The target was an RNA-binding protein from Psychroflexus, possibly a single domain of it.

Target sequence: MKYNDKKRSREEQSMKDLLGAFKKNLKLEKGLNKVEVEELWFKELGSGIKTYTEKVSFTNGKLIVKLSSSTLREELSYGKSKLVARLNEQLQEPLIEQIILR

Starting minibinder sequence: SFVDLFEETMLEIIEEFPEEEVLRHGLKALRETARFLFKQNGKSEEEFEKEYKKVKKAFEEKLKKAKDKSAEVIKDLLIEAFKELLKKVFQ

A model of the two together, with the target as the first chain:
Amino acid sequence: MKYNDKKRSREEQSMKDLLGAFKKNLKLEKGLNKVEVEELWFKELGSGIKTYTEKVSFTNGKLIVKLSSSTLREELSYGKSKLVARLNEQLQEPLIEQIILR
Amino acid sequence: SFVDLFEETMLEIIEEFPEEEVLRHGLKALRETARFLFKQNGKSEEEFEKEYKKVKKAFEEKLKKAKDKSAEVIKDLLIEAFKELLKKVFQ
């Protein structure tokens, strides 16, 4: 294969552009998934859960929820695997790996 | 350089994403950049797939044997894999 400095320079710039778009898409997808999952918590568990939810955060496959009620936290802990499955079904993707109740 | 660009991307992935996602994102970056370079240098898609499969298999075997599977180890192994594919681009 024949190679020259001008071709190499163009290839390097094109690879830089490809990698820039790649990184942007990763960050965008992460942000969109975060919003979708965090909103789903309230939508699927109903209006009552809003009263007891102090914080919801989805990162790295973990849906972290801080609840103000220890009774509710205990009840939800019993059904965590079913809740994960139910939420992922609504997402139509297995985005949630686990729910962490605090 | 091509290697520098790839390494910079891996460092950004490590900084921006959790450790458990680094492998997946890094492999995707590896595949996409190598395919691009093969194509730009007159290699067929079939030729790319053949070489990528060999290099990915070697990478996976090295990762399996690694004492620790940290993001740093994954980055170093992916950079090694990228260098191997780069050699094939210019042969």

Every structure and binding effect described here was computed, and none was measured.

## Step 1: F2W, F17L, E32D

The binder mutations F2W, F17L and E32D produced a large predicted loss. In the starting parent, F2 lay against target R8, E11, E12 and M15, F17 against L26 and K30, and E32 against F22. The variant could not be placed reliably, so its contacts and the mutation responsible remained unknown.

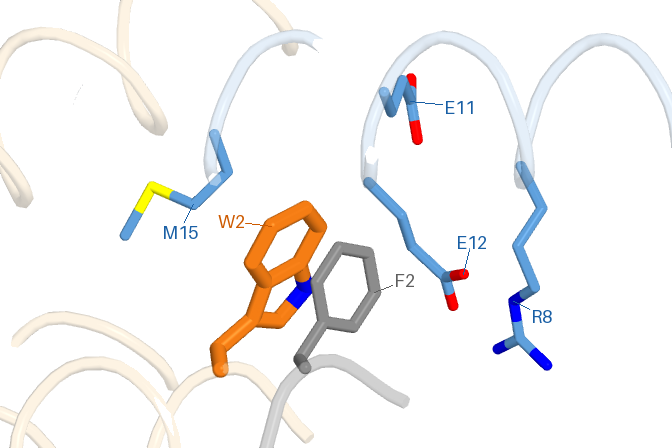
F2W near target R8, E11, E12 and M15, with the old side chain gray, the new one orange and target residues blue. In every panel, a dashed line is a polar contact in that particular model; the text goes by what most predictions agree on, which may be fewer bonds.

## Step 2: E20N, F36L

With E20N and F36L in helix 2, the design came out ahead in the prediction and became the parent. E20 had only grazed target N60, whereas N20 hydrogen-bonded to target E97, an acid that probably suited a neutral amide better. L36 kept phenylalanine's contacts with target S14, M15 and L18. Binder Q40 gained a hydrogen bond to S14, and E32 left target F22. Either mutation could have supplied the gain.

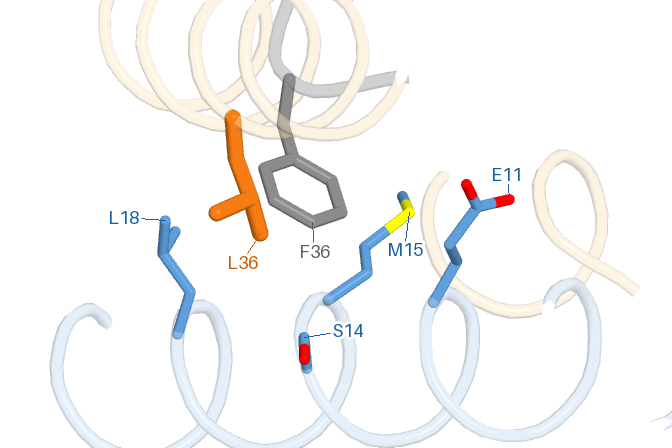
F36L beside target E11, S14, M15 and L18.

## Step 3: F90Y

F90Y, in helix 4, left predicted binding about the same and was not kept. Both rings rested on target R8, and the added hydroxyl hydrogen-bonded to target E11. Such bonds often gain little because they replace bonds to water.

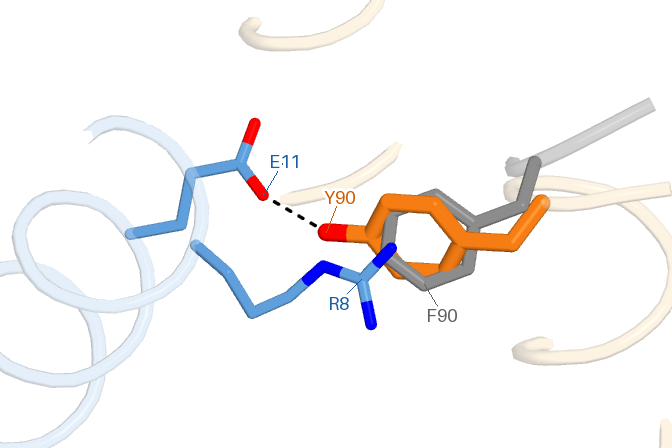
F90Y with target R8 and E11.

## Step 4: E21M

E21M, in helix 2, was roughly level by the score, so the parent stood. Methionine reached target L95 where glutamate had no stable contact, and binder I13 met target F22. However, hydrogen bonds from binder E16 to target K30 and binder N20 to target E97 disappeared, perhaps offsetting the additions.

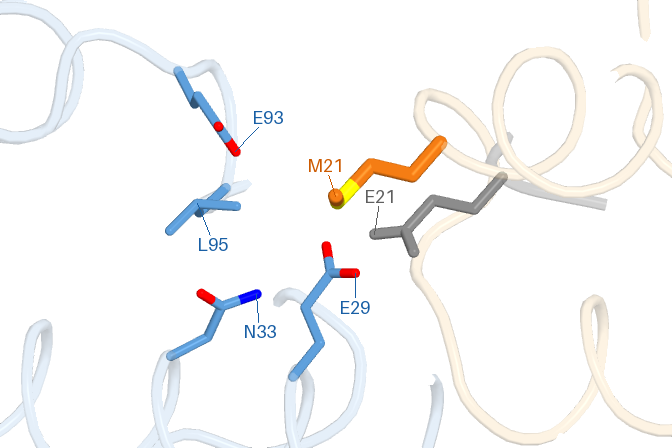
E21M near target E29, N33, E93 and L95.

## Step 5: A29F

A29F made predicted binding far weaker and was discarded. This helix 2 alanine had sat directly against target F22. No dependable complex emerged with phenylalanine, suggesting that the space held a methyl group but not a ring.

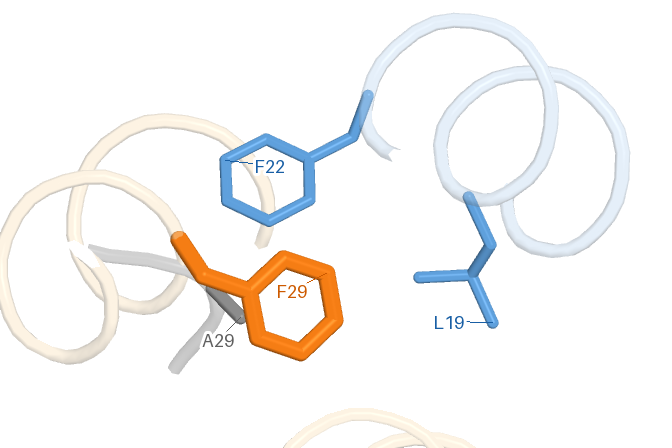
A29F facing target L19 and F22.

## Step 6: E16L, F17Q, E21M

Combining E16L, F17Q and E21M gave a predicted gain, and all three were carried forward. In helix 1, position 16 traded its salt bridge and backbone hydrogen bond with target K30 for packing against L26 and K27, whose hydrocarbon portions suit leucine. In the following loop, Q17 still touched target L26 and also hydrogen-bonded to its backbone. M21 lay against target E93, P94 and L95. Since E21M alone had changed little, the gain probably required at least one of its companions.

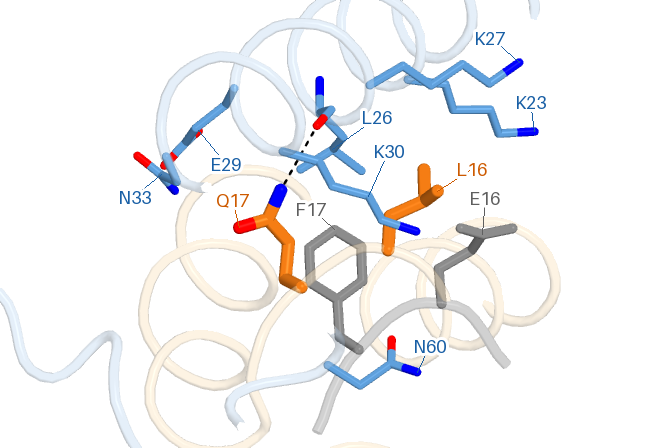
F17Q and E16L near target K23, L26, K27 and K30.

## Step 7: F2V, N20Y

The pair F2V and N20Y was far inferior by the score and was dropped. Valine retained target E12 and M15 but no longer reached R8 or E11. Y20 bonded to the backbone of target P94 and L95, but lacked the backbone hydrogen bond that N20 made to E97. Thinner packing at position 2, the altered grip at position 20, or both could explain the loss.

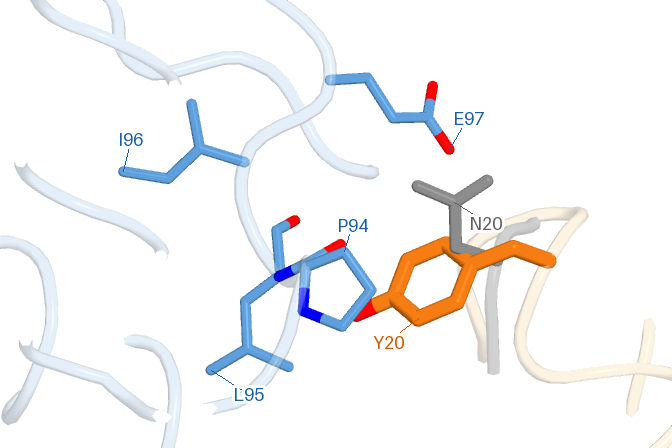
N20Y alongside target P94, L95, I96 and E97.

## Step 8: L5W, L37T

L5W with L37T fell far behind in the prediction, leaving the parent in place. L5, in helix 1, had nestled among target E12, M15 and K16, while L37 only brushed E11 and M15. Tryptophan may have been too bulky, but there was no trustworthy arrangement to inspect.

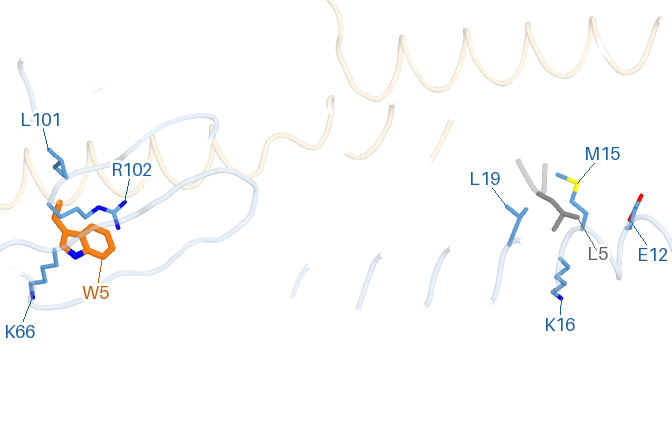
L5W overlaid on the parent's pose, near target E12, M15, K16 and L19.

## Step 9: Q40E

Predicted binding was essentially unchanged by Q40E, which was not adopted. Glutamate at this helix 2 position preserved the hydrogen bond to target S14 and the contact with E11. It also put a negative charge near E11, with no evident net cost.

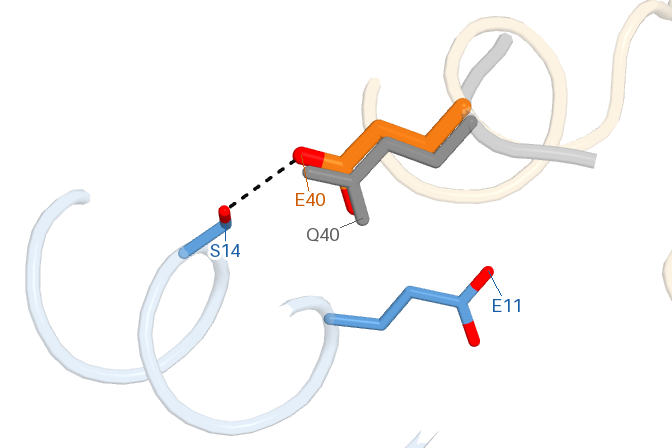
Q40E with target E11 and S14.

## Step 10: F6T

F6T brought a large predicted loss and was rejected. F6 had only skimmed target M15, and the variant had no reliable placement, so the contacts did not explain the result. The ring may have supported helix 1 within the binder's own fold.

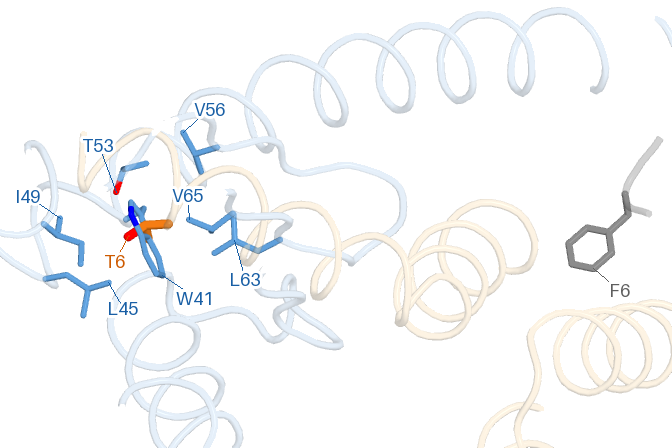
F6T overlaid on the parent's pose, with target W41, L45, I49 and V56 among the residues drawn.

## Step 11: L36M

L36M roughly tied with the parent in the prediction, and leucine stayed. Methionine covered target S14, M15 and L18, just as leucine and phenylalanine had. This patch appeared to accept hydrophobic side chains of several shapes.

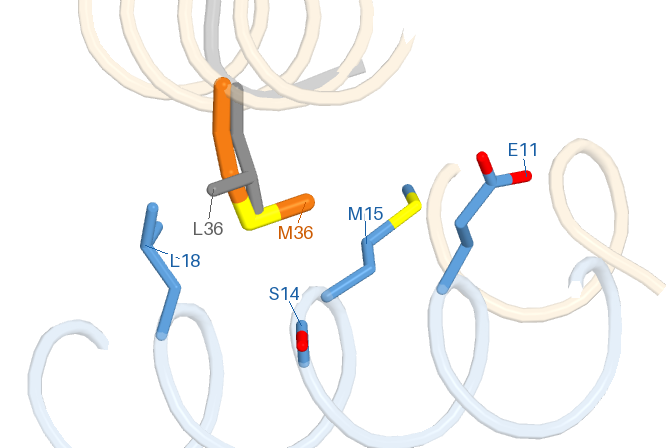
L36M beside target E11, S14, M15 and L18.

## Step 12: Q17D, P18R, F90Y

Together, Q17D, P18R and F90Y were far inferior by the score, and none was kept. In the parent, Q17 bonded to the backbone of target L26, P18 touched target G61 and L95, and F90 met target R8. The variant's contacts could not be assigned. F90Y had been harmless in an earlier parent, which pointed toward the loop mutations, perhaps through loss of the amide's hydrogen bond or proline's rigidity.

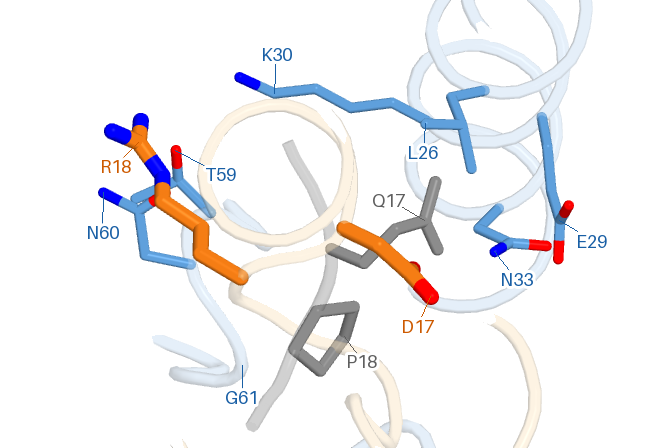
P18R and Q17D overlaid on the parent's pose, near target L26, K30, N60 and G61.

## Step 13: S1V, F82I

After S1V and F82I, predicted binding was weaker, so the parent remained. V1 made fuller contact with target E12, while binder L5 lost its own. In helix 4, isoleucine failed to reach target M15 as F82 had. Losing that hydrophobic contact was a plausible cause, although it was not tested alone.

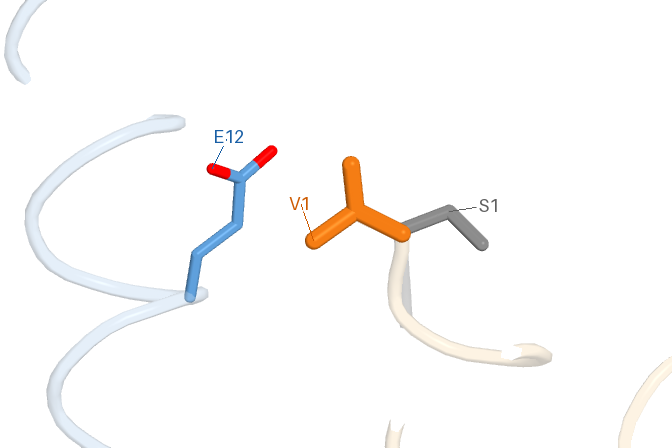
S1V next to target E12.

## Step 14: F2Y, L5W, R24G

The variant carrying F2Y, L5W and R24G came out far behind in the prediction and was set aside. F2 and L5 had both covered target E12 and M15, and R24 had formed a salt bridge with target E93, which glycine cannot make. No convincing complex was found, as in the earlier step with L5W, but any of these mutations might have contributed.

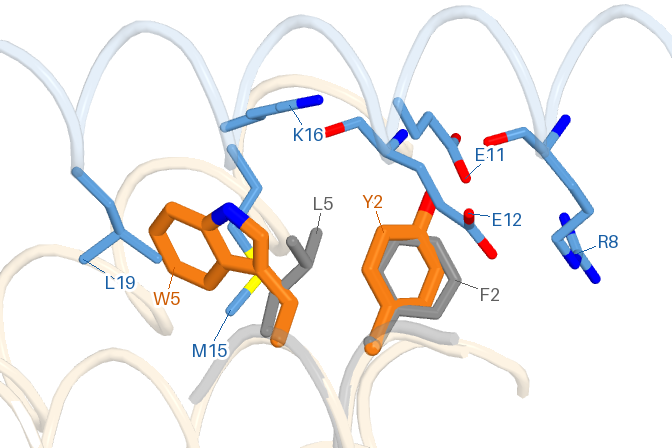
L5W and F2Y overlaid on the parent's pose, near target R8, E12, M15 and K16.

## Step 15: E19F

E19F, at the start of helix 2, was superior by the score and became part of the parent. The backbone hydrogen bond to target E97 survived, while the negative charge beside that acid was removed. Binder N20 gained packing against E97, and P18 left target L95. The ring made no evident packing contact of its own, so relief of repulsion was the likelier explanation.

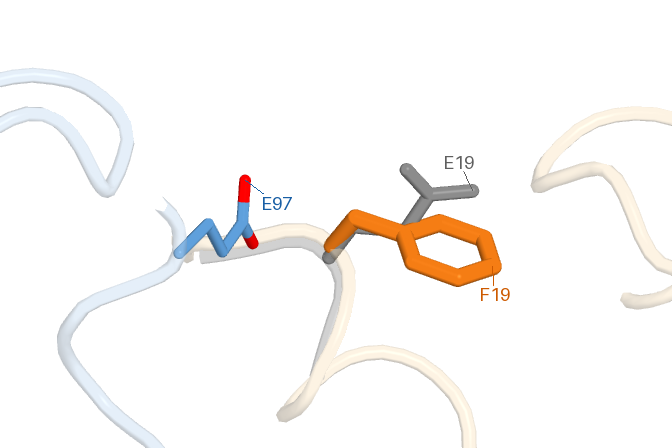
E19F next to target E97.

## Step 16: H25F, E32W

A large predicted loss followed H25F and E32W, and neither was retained. These helix 2 mutations added packing: F25 touched target F22, L26 and E29, and W32 touched L18 and F22. However, histidine's hydrogen bond to target E29 vanished. That loss, or crowding around F22, may have outweighed the extra contact.

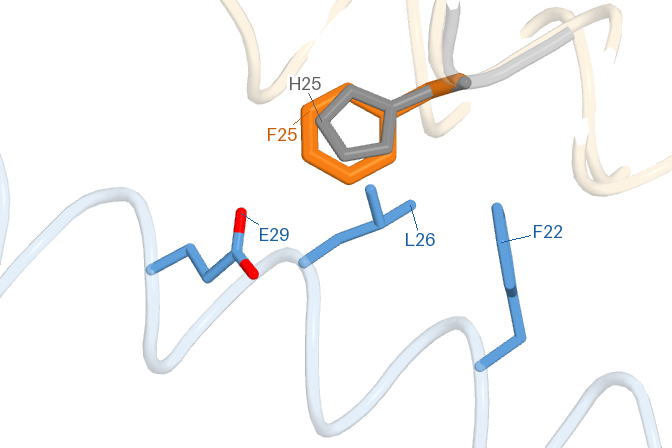
H25F among target F22, L26 and E29.

## Step 17: N20S, Q40L, L85M

N20S, Q40L and L85M weakened predicted binding and were not carried forward. Serine held on to target P94 but lost E97, while L40 touched target E11 but could not hydrogen-bond to S14. Position 85 had no stable target contact in either form, making the missing polar contacts the more likely cause.

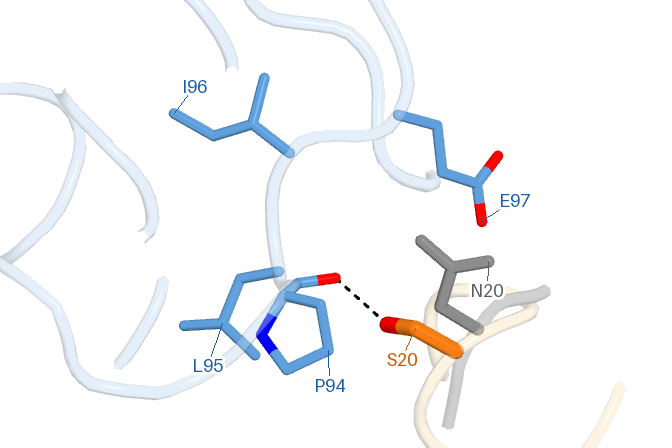
N20S alongside target P94, L95, I96 and E97.

## Step 18: H25K, K28L, F82V

With H25K, K28L and F82V, the design was far inferior by the score, and the parent stood. H25 had engaged target L26 and E29, K28 had leaned on F22, and F82 on M15. The variant's position on the target was uncertain, and the three effects could not be separated.

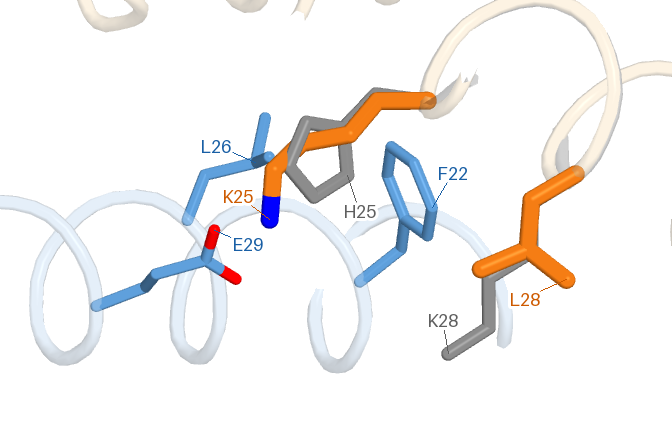
H25K and K28L overlaid on the parent's pose, near target F22, L26 and E29.

## The resulting design

The best design carried E16L, F17Q, E19F, E20N, E21M and F36L, and its predicted binding was far stronger than that of the start.

Final sequence: SFVDLFEETMLEIIELQPFNMVLRHGLKALRETARLLFKQNGKSEEEFEKEYKKVKKAFEEKLKKAKDKSAEVIKDLLIEAFKELLKKVFQ

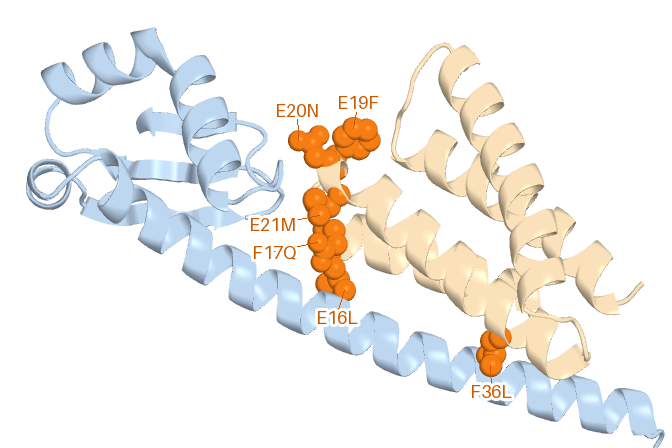
The whole final complex, with the target pale blue, the binder pale orange and the mutated side chains as orange spheres.

## What the predictions favored

Along the target's helical face, the predictions favored well-fitted packing: binder F2, L5 and F82 around target M15, leucine or methionine at 36 against L18, a small A29 against F22, and I13 and L16 against L26. The preferred polar contacts joined binder Q17 to the backbone of target L26, H25 to E29, and glutamine or glutamate at 40 to S14.

At the target loop from E93 to E97, they favored uncharged residues at binder positions 19 and 20, with N20 supplying hydrogen bonds and R24 pairing with target E93. Many of these preferences were inferred from combined mutations and remained tentative.

The clearest things to avoid were a large ring at binder position 29, threonine in place of F6, and an acid at 19 beside target E97. Replacing F2, enlarging L5 or shrinking F82 also accompanied predicted losses, as did exchanging the hydrogen-bonding side chains at 25 and 40 for hydrophobic ones.